Mutating a nanobody against a Bradyrhizobium immunity protein

The target is an immunity 8 family protein from an unclassified Bradyrhizobium.

Target sequence: MRATLKSLVPNDYPSLEQFTPDDEQNFGLWLTLDIGPADSDGAEIFQLLYCSPIWFHEHELGDGVRSGEHTVFTKIYDRHALVAFVESRVQACEGIDWHEIALKLSRLFHWEFDGYSPST

Starting nanobody, numbered sequentially along the chain: QVQLVESGGGSVQAGGSLRLSCVASGDILSIYRYGWFRQAPGKEREGVAALSVRSGFAYYADSVKGRFTVSLDNAKNTVYLQMNSLKPEDTALYYCAALVFTKRVGSRLDTEVYWGQGTQVTVSA

Folding the sequences together gives this model.
Amino acid sequence: MRATLKSLVPNDYPSLEQFTPDDEQNFGLWLTLDIGPADSDGAEIFQLLYCSPIWFHEHELGDGVRSGEHTVFTKIYDRHALVAFVESRVQACEGIDWHEIALKLSRLFHWEFDGYSPST
Amino acid sequence: QVQLVESGGGSVQAGGSLRLSCVASGDILSIYRYGWFRQAPGKEREGVAALSVRSGFAYYADSVKGRFTVSLDNAKNTVYLQMNSLKPEDTALYYCAALVFTKRVGSRLDTEVYWGQGTQVTVSA
């Protein structure tokens, strides 16, 4: 089974093309990704923070330890490089079924079922 | 706002079957996941099954895998839990849950959970 990226959209803008940071070296952008099997219309929801390290320091770090998981860093904003990176990582995820693929994707992207627990 | 109403609970002998129903109303187009949870006396609430609305894939706790089946009828906005080969340890109050994304500017999507009132399932030895 093979995965396909079906959409990649910033949470606060209609499309990635409609986002232009005021400072290309100091930006943060929350993204929602639809990823599903290549041979079906279905998709599951994944999320990613795309930001510069300066922005992460200013907006995501407090006084304690903070994990950087599900974050992709860049020095300078480049939406084409971001899309190429995400597509490459999605295409590298292979598996027997969708559940196996989604677990592999969850290593980089926050999966809607990530951390599923009987108590929540 | 989402409202959930469960039905179909009752008493059954071990080895029997029940089908639970959960009817969703309100802002149902924003629901991305349905879940079935249960709580036995003296225990914490645990997830039993979940269904991704957009993929149609179902996920199960190991304790019920192969015995329980979750499904969604989009036309009726009803999620079902078919419970087969029931055991006394399946005795619990069963809850339907609906998970909705909430959007806040400059943030990832958060999840809001809506709960039904619960329906009792009792399995006699």

All structures and changes in binding described here are computed predictions, not measurements.

The first mutant, Ser107Gly in the nanobody's CDR3 loop, has lower predicted affinity than the starting design, which remains the baseline. Serine and glycine both make a backbone hydrogen bond to target Asn11, so the contacts do not explain the drop. Glycine's flexibility may make the loop costlier to hold in place.

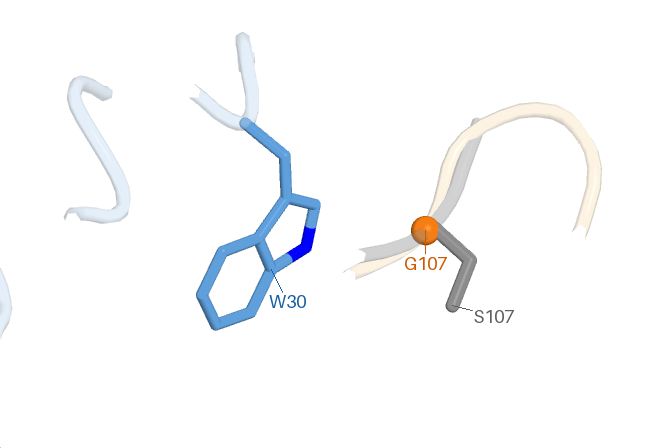
Ser107Gly near target Trp30, with the old side chain in gray, the new one in orange and the target in blue. Throughout, dashed lines are the polar contacts of just the one model drawn; only those that persist from model to model count as bonds in the text.

Ser55Thr + Phe101Leu is predicted to be very harmful. In the baseline, Ser55 in CDR2 pairs its backbone with that of target Ala43, and both hydrogen-bonds to and rests against target Glu44. Phe101 in CDR3 leans on target Ile45. The mutant cannot be placed reliably on the target, and either mutation could be responsible.

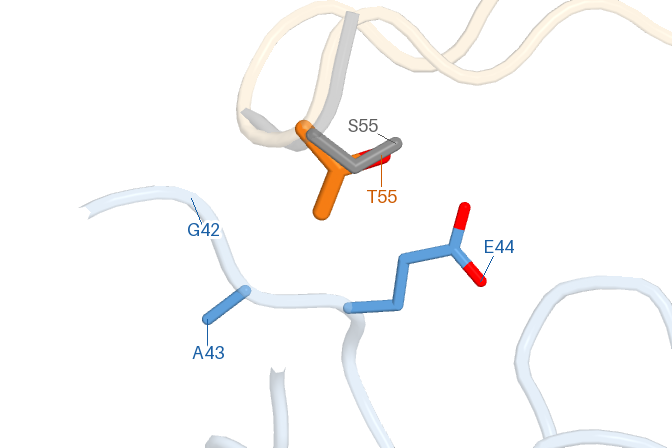
Ser55Thr overlaid on the baseline pose, beside target Gly42, Ala43 and Glu44.

With Arg54Phe + Tyr59Leu, both in CDR2, predicted affinity falls. Position 54 trades a salt bridge with target Asp34 for hydrophobic contact with target Ile45. Tyr59 hydrogen-bonds to target Glu44 and lies against target His99, Trp111 and Phe113, whereas leucine reaches only Phe113. Binder Phe57 leaves target Pro37 and picks up the other three residues, but this packing apparently cannot replace what is lost.

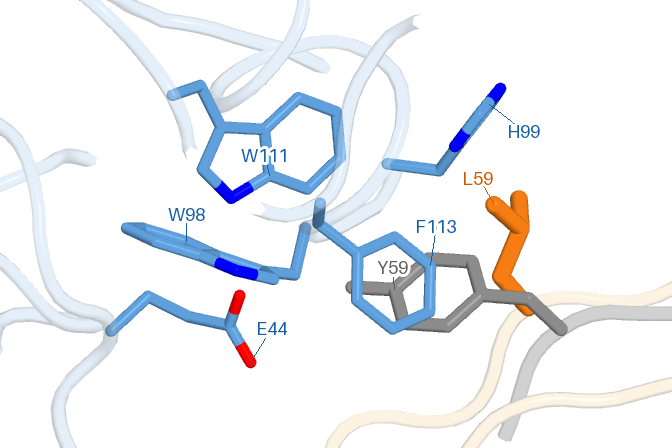
Tyr59Leu among target Glu44, Trp98, His99, Trp111 and Phe113.

Ser52Thr + Arg108Thr is expected to reduce affinity sharply. Ser52 in CDR2 fits against target Glu44 and Phe113 and hydrogen-bonds to target Glu112. Arg108 in CDR3 lies along target Trp30 and His110, with a hydrogen bond to the histidine. Threonine might crowd the first site or fall short at the second, but there is no dependable model of this complex to check.

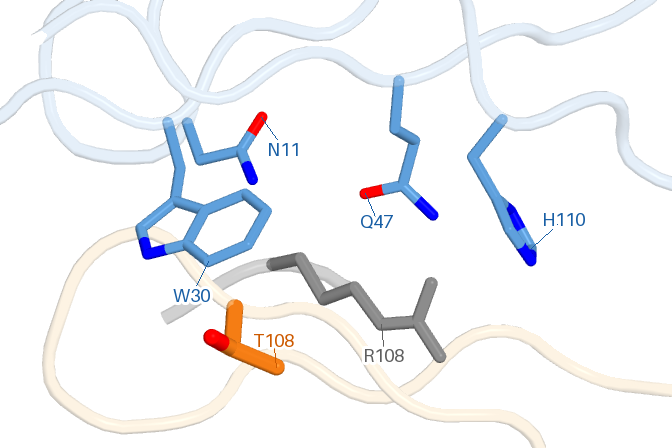
Arg108Thr overlaid on the baseline pose, with target Asn11, Trp30, Gln47 and His110.

For Leu99Met + Phe101Leu in CDR3, predicted affinity rises, and this mutant becomes the baseline. Leu101 keeps the contact with target Ile45, while position 99 has no consistent target contact before or after. The gains appear elsewhere: binder Tyr32 meets target Ile45, and binder Phe37 meets target Tyr116. The loop may settle differently, though neither mutation can take the credit alone. Since Leu101 is acceptable here, suspicion for the earlier double mutant shifts toward Ser55Thr.

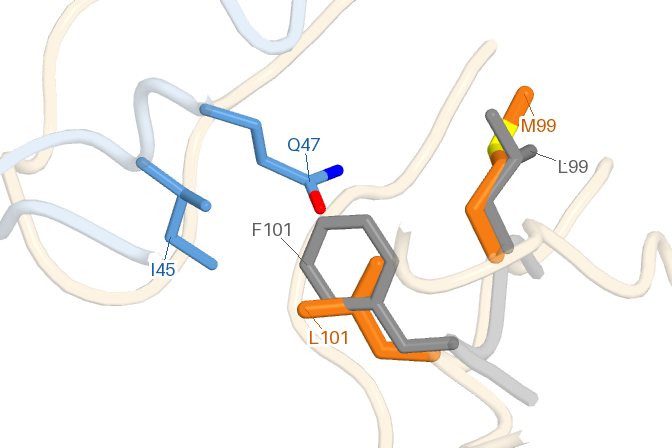
Leu99Met + Phe101Leu, with target Ile45 and Gln47.

Tyr59Trp + Leu109Pro makes predicted affinity much lower, and no convincing binding arrangement emerges. Tryptophan is bulkier than Tyr59 and lacks its hydroxyl for bonding to target Glu44. Leu109 in CDR3 nestles against target Asn11 and Gln47 and hydrogen-bonds to the latter through its backbone. Proline restricts the backbone and has no amide hydrogen, so both changes are plausible culprits.

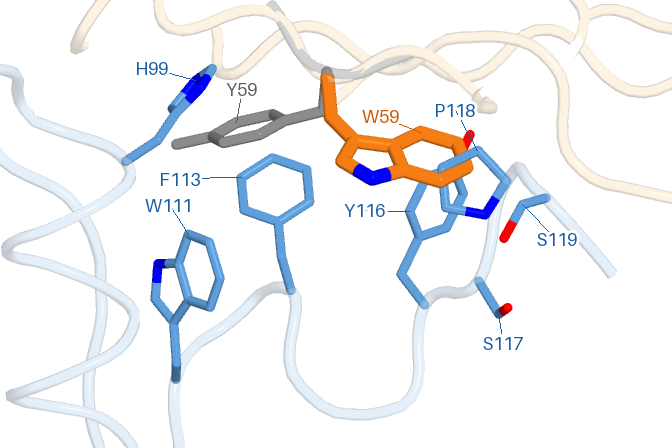
Tyr59Trp overlaid on the baseline pose, with target residues including His99, Trp111, Phe113 and Tyr116.

Lys103Leu in CDR3 is predicted to be harmful. Leucine still touches target Asn11 but cannot make lysine's hydrogen bond to that residue's backbone. As this is a single mutation, it suggests that position 103 benefits from a hydrogen-bond donor.

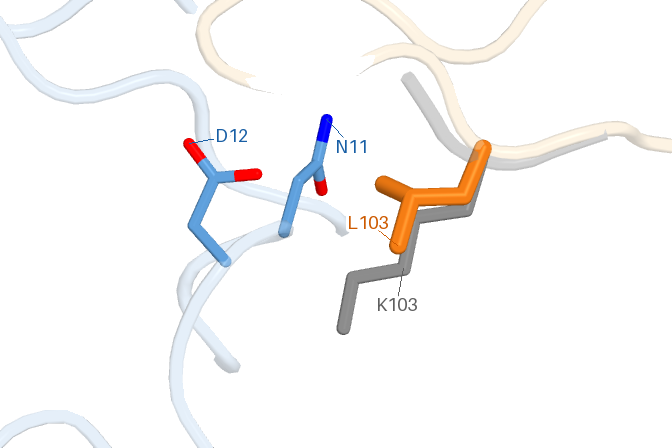
Lys103Leu beside target Asn11 and Asp12.

Predicted affinity for Ser107Thr + Leu109His is lower. Thr107 preserves the backbone bond to target Asn11, but His109 only grazes target Gln47, giving up leucine's packing and backbone bond. Binder Phe37 also loses target Tyr116. The contacts point toward position 109, although the two mutations are not tested separately.

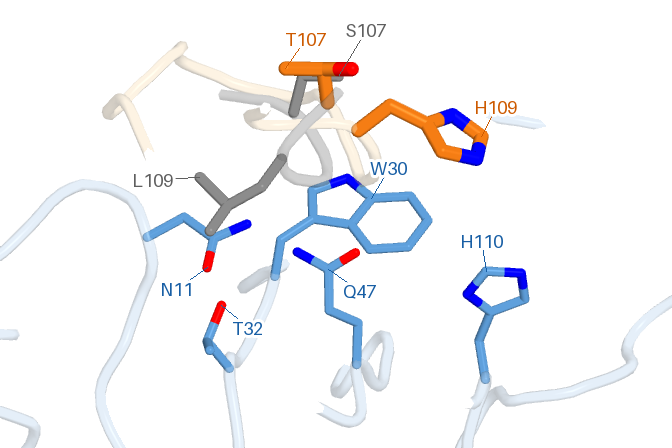
Ser107Thr + Leu109His, with target Asn11, Trp30, Thr32, Gln47 and His110.

Ser55Asn + Ser107Asn is expected to reduce affinity greatly. In the baseline, Ser55 bonds to target Glu44 and the Ser107 backbone to target Asn11. The larger asparagine may fit poorly at one or both sites, but the mutant's placement is too uncertain to say. Both mutants that alter Ser55 show steep predicted losses, each alongside another change.

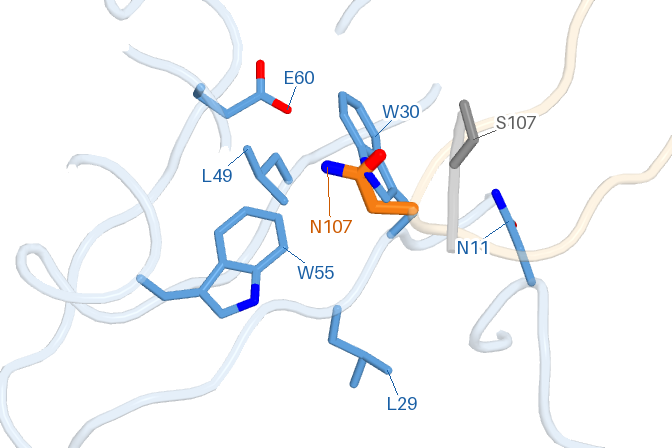
Ser107Asn overlaid on the baseline pose, with target residues including Asn11, Leu29 and Trp30.

Arg33Gly in CDR1 is predicted to be helpful and joins the baseline. Arginine hydrogen-bonds to the backbone of target Glu112 and presses on target Phe113, which glycine hardly reaches. However, neighboring binder Tyr32 takes over both interactions, and binder Ser52 gains a hydrogen bond to target Glu44. Tyr32 lets go of target Ile45, and binder Phe37 and Ala50 lose target Tyr116. Removing the long side chain seems to let its neighbors fit better, so a residue that makes contacts can still be worth replacing.

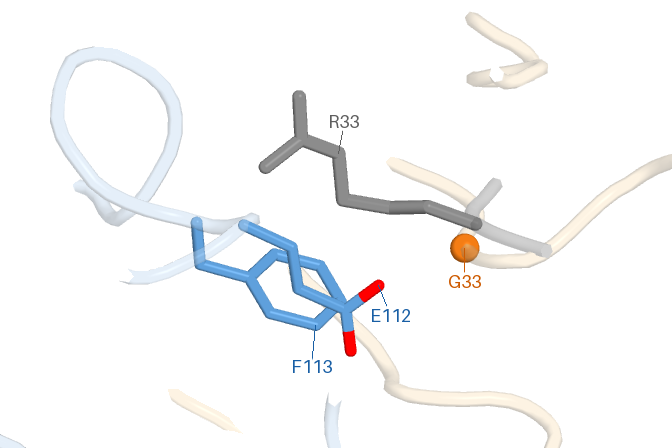
Arg33Gly beside target Glu112 and Phe113.

Val105Pro in CDR3 is predicted to be harmless, but brings no clear gain and is not kept. Both residues merely brush target Asp12, so there is little contact to lose, and the loop appears to tolerate proline here.

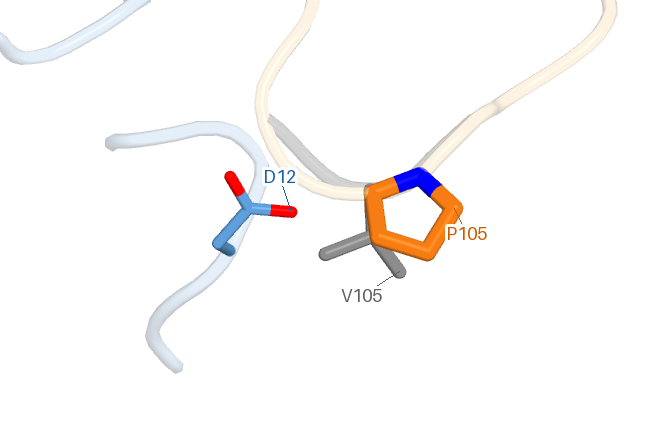
Val105Pro near target Asp12.

Tyr32Phe + Lys103Gln leaves predicted affinity about the same, and the baseline stands. Phe32 stays against target Glu112 and Phe113 but lacks the hydroxyl for bonding to the Glu112 backbone, so that bond looks dispensable. Gln103 retains the hydrogen bond to the backbone of target Asn11. Set beside Lys103Leu, this suggests that donating the bond matters more than carrying a positive charge.

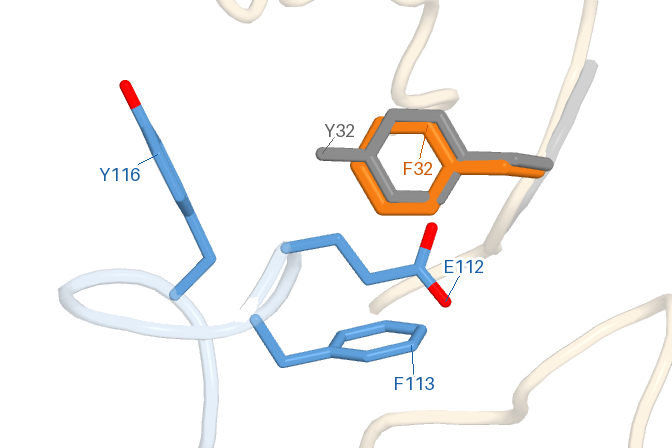
Tyr32Phe with target Glu112, Phe113 and Tyr116.

Val105Ser + Gly106Asn is expected to enhance affinity, and both mutations are carried forward. Ser105 has no persistent target contact, while the backbone hydrogen bond at position 106 moves from target Asp12 to target Trp30. Binder Ser107 now bonds to Asp12, and binder Arg108 releases target His110. The revised network around CDR3 may account for the gain, but the share of each mutation is unknown.

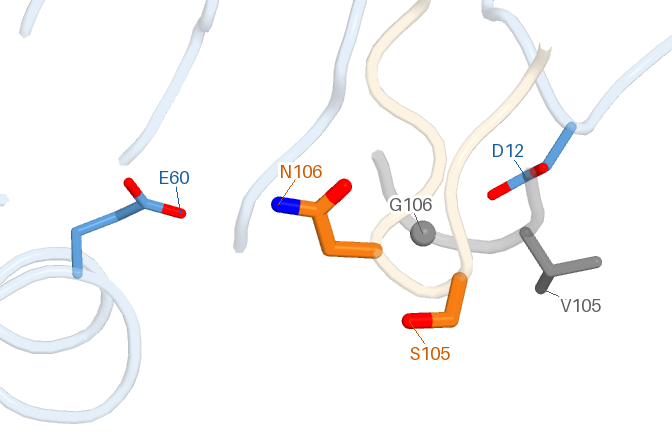
Val105Ser + Gly106Asn, with target Asp12 and Glu60.

With Ser52His + Leu109Ile, predicted affinity falls. His52 still sits against target Glu44 and Phe113 but loses serine's hydrogen bond to Glu44. Ile109 keeps its contact with target Asn11 and its backbone bond to target Gln47, yet no longer packs against Gln47. Binder Asn106 also loses its bond to target Trp30. New contacts from binder Tyr32, Ser55 and Leu101 apparently do not compensate.

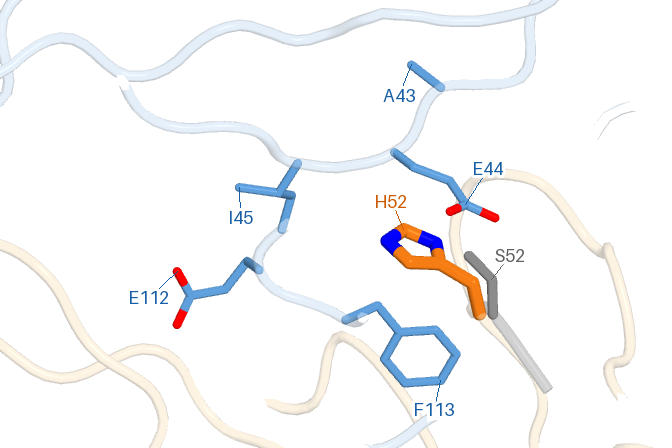
Ser52His among target Ala43, Glu44, Ile45, Glu112 and Phe113.

Leu109Glu on its own is predicted to be harmful. The backbone bond to target Gln47 survives, but the packing against target Asn11 and Gln47 disappears. This is the clearest sign that the leucine side chain itself matters. Polar target residues can offer a surface for a nonpolar partner, whereas a charged glutamate is costly to shield from water.

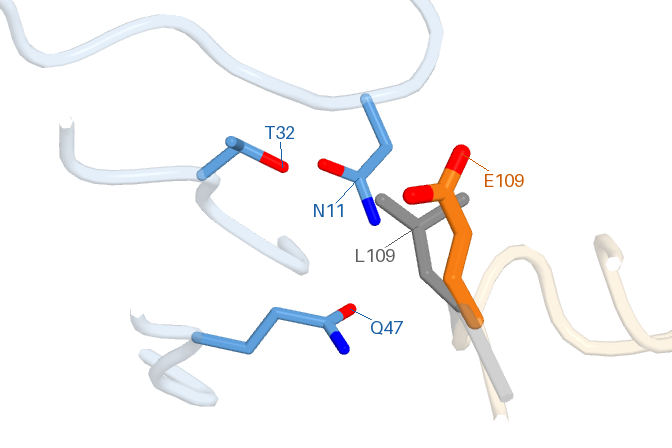
Leu109Glu beside target Asn11, Thr32 and Gln47.

For Tyr32Trp + Ser107Tyr, predicted affinity is far lower. Trp32 keeps touching target Glu112 and Phe113 without tyrosine's hydrogen bond, a loss already tolerated with phenylalanine. Tyr107 retains the backbone bond to target Asn11 but replaces the hydrogen bond to target Asp12 with simple packing. Binder Lys103 loses its bond to Asn11, and binder Arg54 leaves target Ala43. Added bulk may be disturbing the CDR3 network, though either ring could contribute.

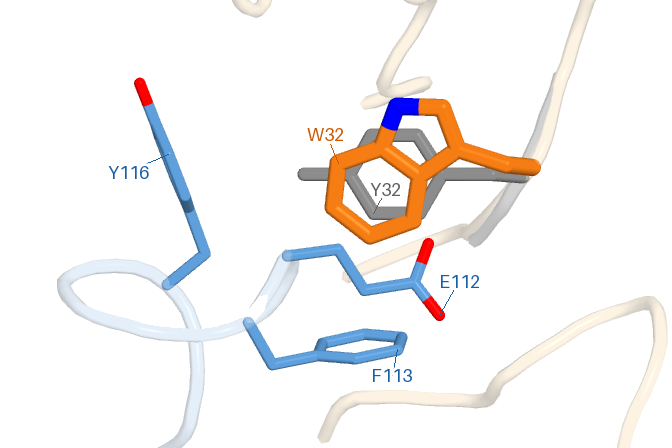
Tyr32Trp with target Glu112, Phe113 and Tyr116.

Tyr32Phe + Tyr59Lys is predicted to be harmless, and the baseline is unchanged. Phe32 again keeps the packing without the hydrogen bond. Lys59 exchanges tyrosine's hydrogen bonds to target Glu44 and Trp98 for a salt bridge with Glu44. It still lies along target His99, Trp111 and Phe113, and touches target Pro118 instead of Ser117. Binder Phe37 and Thr111 also gain contacts. Unlike leucine, lysine offers both reach and a polar tip, which may explain why it can stand in.

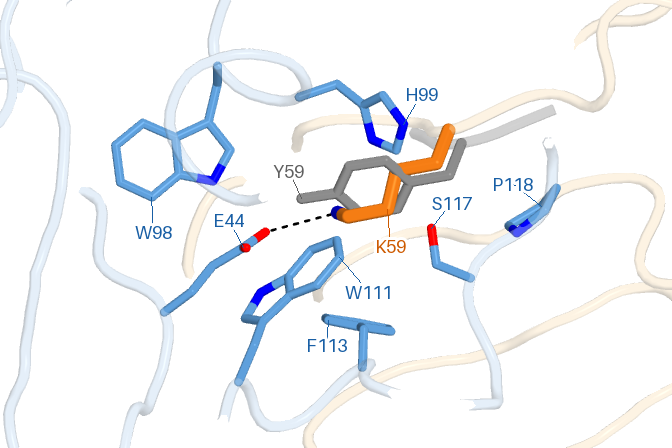
Tyr59Lys among target residues including Glu44, Trp98, His99, Trp111 and Phe113.

Tyr32Asn leaves predicted affinity essentially level and is not adopted. Asparagine hydrogen-bonds to target Glu112 but gives up the ring's packing there and on target Phe113. Other contacts shuffle: binder Leu101 reaches Glu112 and binder Phe37 reaches target Tyr116, while binder Tyr59 swaps Phe113 for target Pro118. An aromatic ring therefore seems optional at position 32.

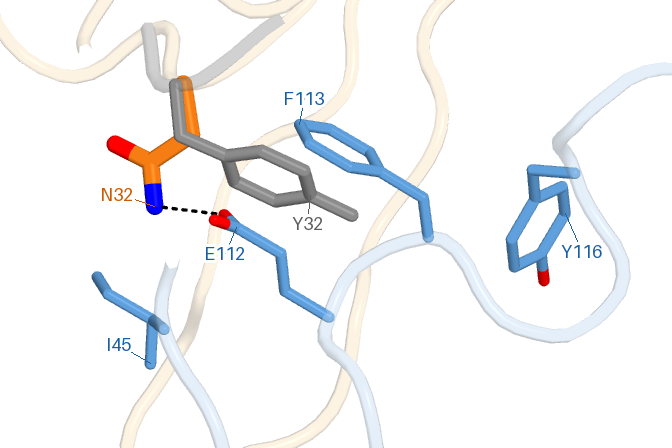
Tyr32Asn with target Ile45, Glu112, Phe113 and Tyr116.

The best design overall carries Arg33Gly + Leu99Met + Phe101Leu + Val105Ser + Gly106Asn, and its predicted affinity is much higher than that of the starting nanobody. Its interface is modelled with confidence. Binder Met99 now rests on target Phe113 and Tyr116, and binder Lys103 forms a salt bridge with target Asp12.

Final sequence: QVQLVESGGGSVQAGGSLRLSCVASGDILSIYGYGWFRQAPGKEREGVAALSVRSGFAYYADSVKGRFTVSLDNAKNTVYLQMNSLKPEDTALYYCAAMVLTKRSNSRLDTEVYWGQGTQVTVSA

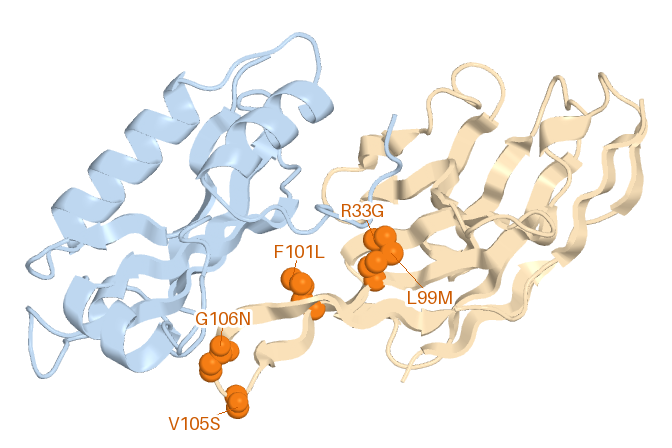
The final complex, with the target in pale blue, the nanobody in pale orange and the side chains that differ from the start as orange spheres.

Against this target, the predictions favor a CDR2 that satisfies acidic residues while covering nearby aromatic ones. That means small serines at binder positions 52 and 55 to bond with target Glu44, Arg54 to pair with target Asp34, and Phe57 to lie on target Pro37 and Trp98. Binder position 59 suits a long side chain with a polar tip, tyrosine or possibly lysine, that reaches Glu44 while contacting target His99, Trp111 and Phe113. These preferences are inferred from contacts and double mutants, so each is tentative.

In CDR3, the predictions favor a hydrogen-bond donor at 103 for the backbone of target Asn11, serine at 107 for target Asn11 and Asp12, and leucine at 109 against target Asn11 and Gln47. The hydrophobic Met99 and Leu101 are favored as a pair, as are the polar Ser105 and Asn106. In CDR1, glycine is preferred to arginine at 33, while 32 accepts tyrosine, phenylalanine or asparagine. The changes to avoid are enlarging the binder's serines at 52, 55 and 107, putting glycine at 107, removing the donor at 103, and giving up leucine's packing at 109.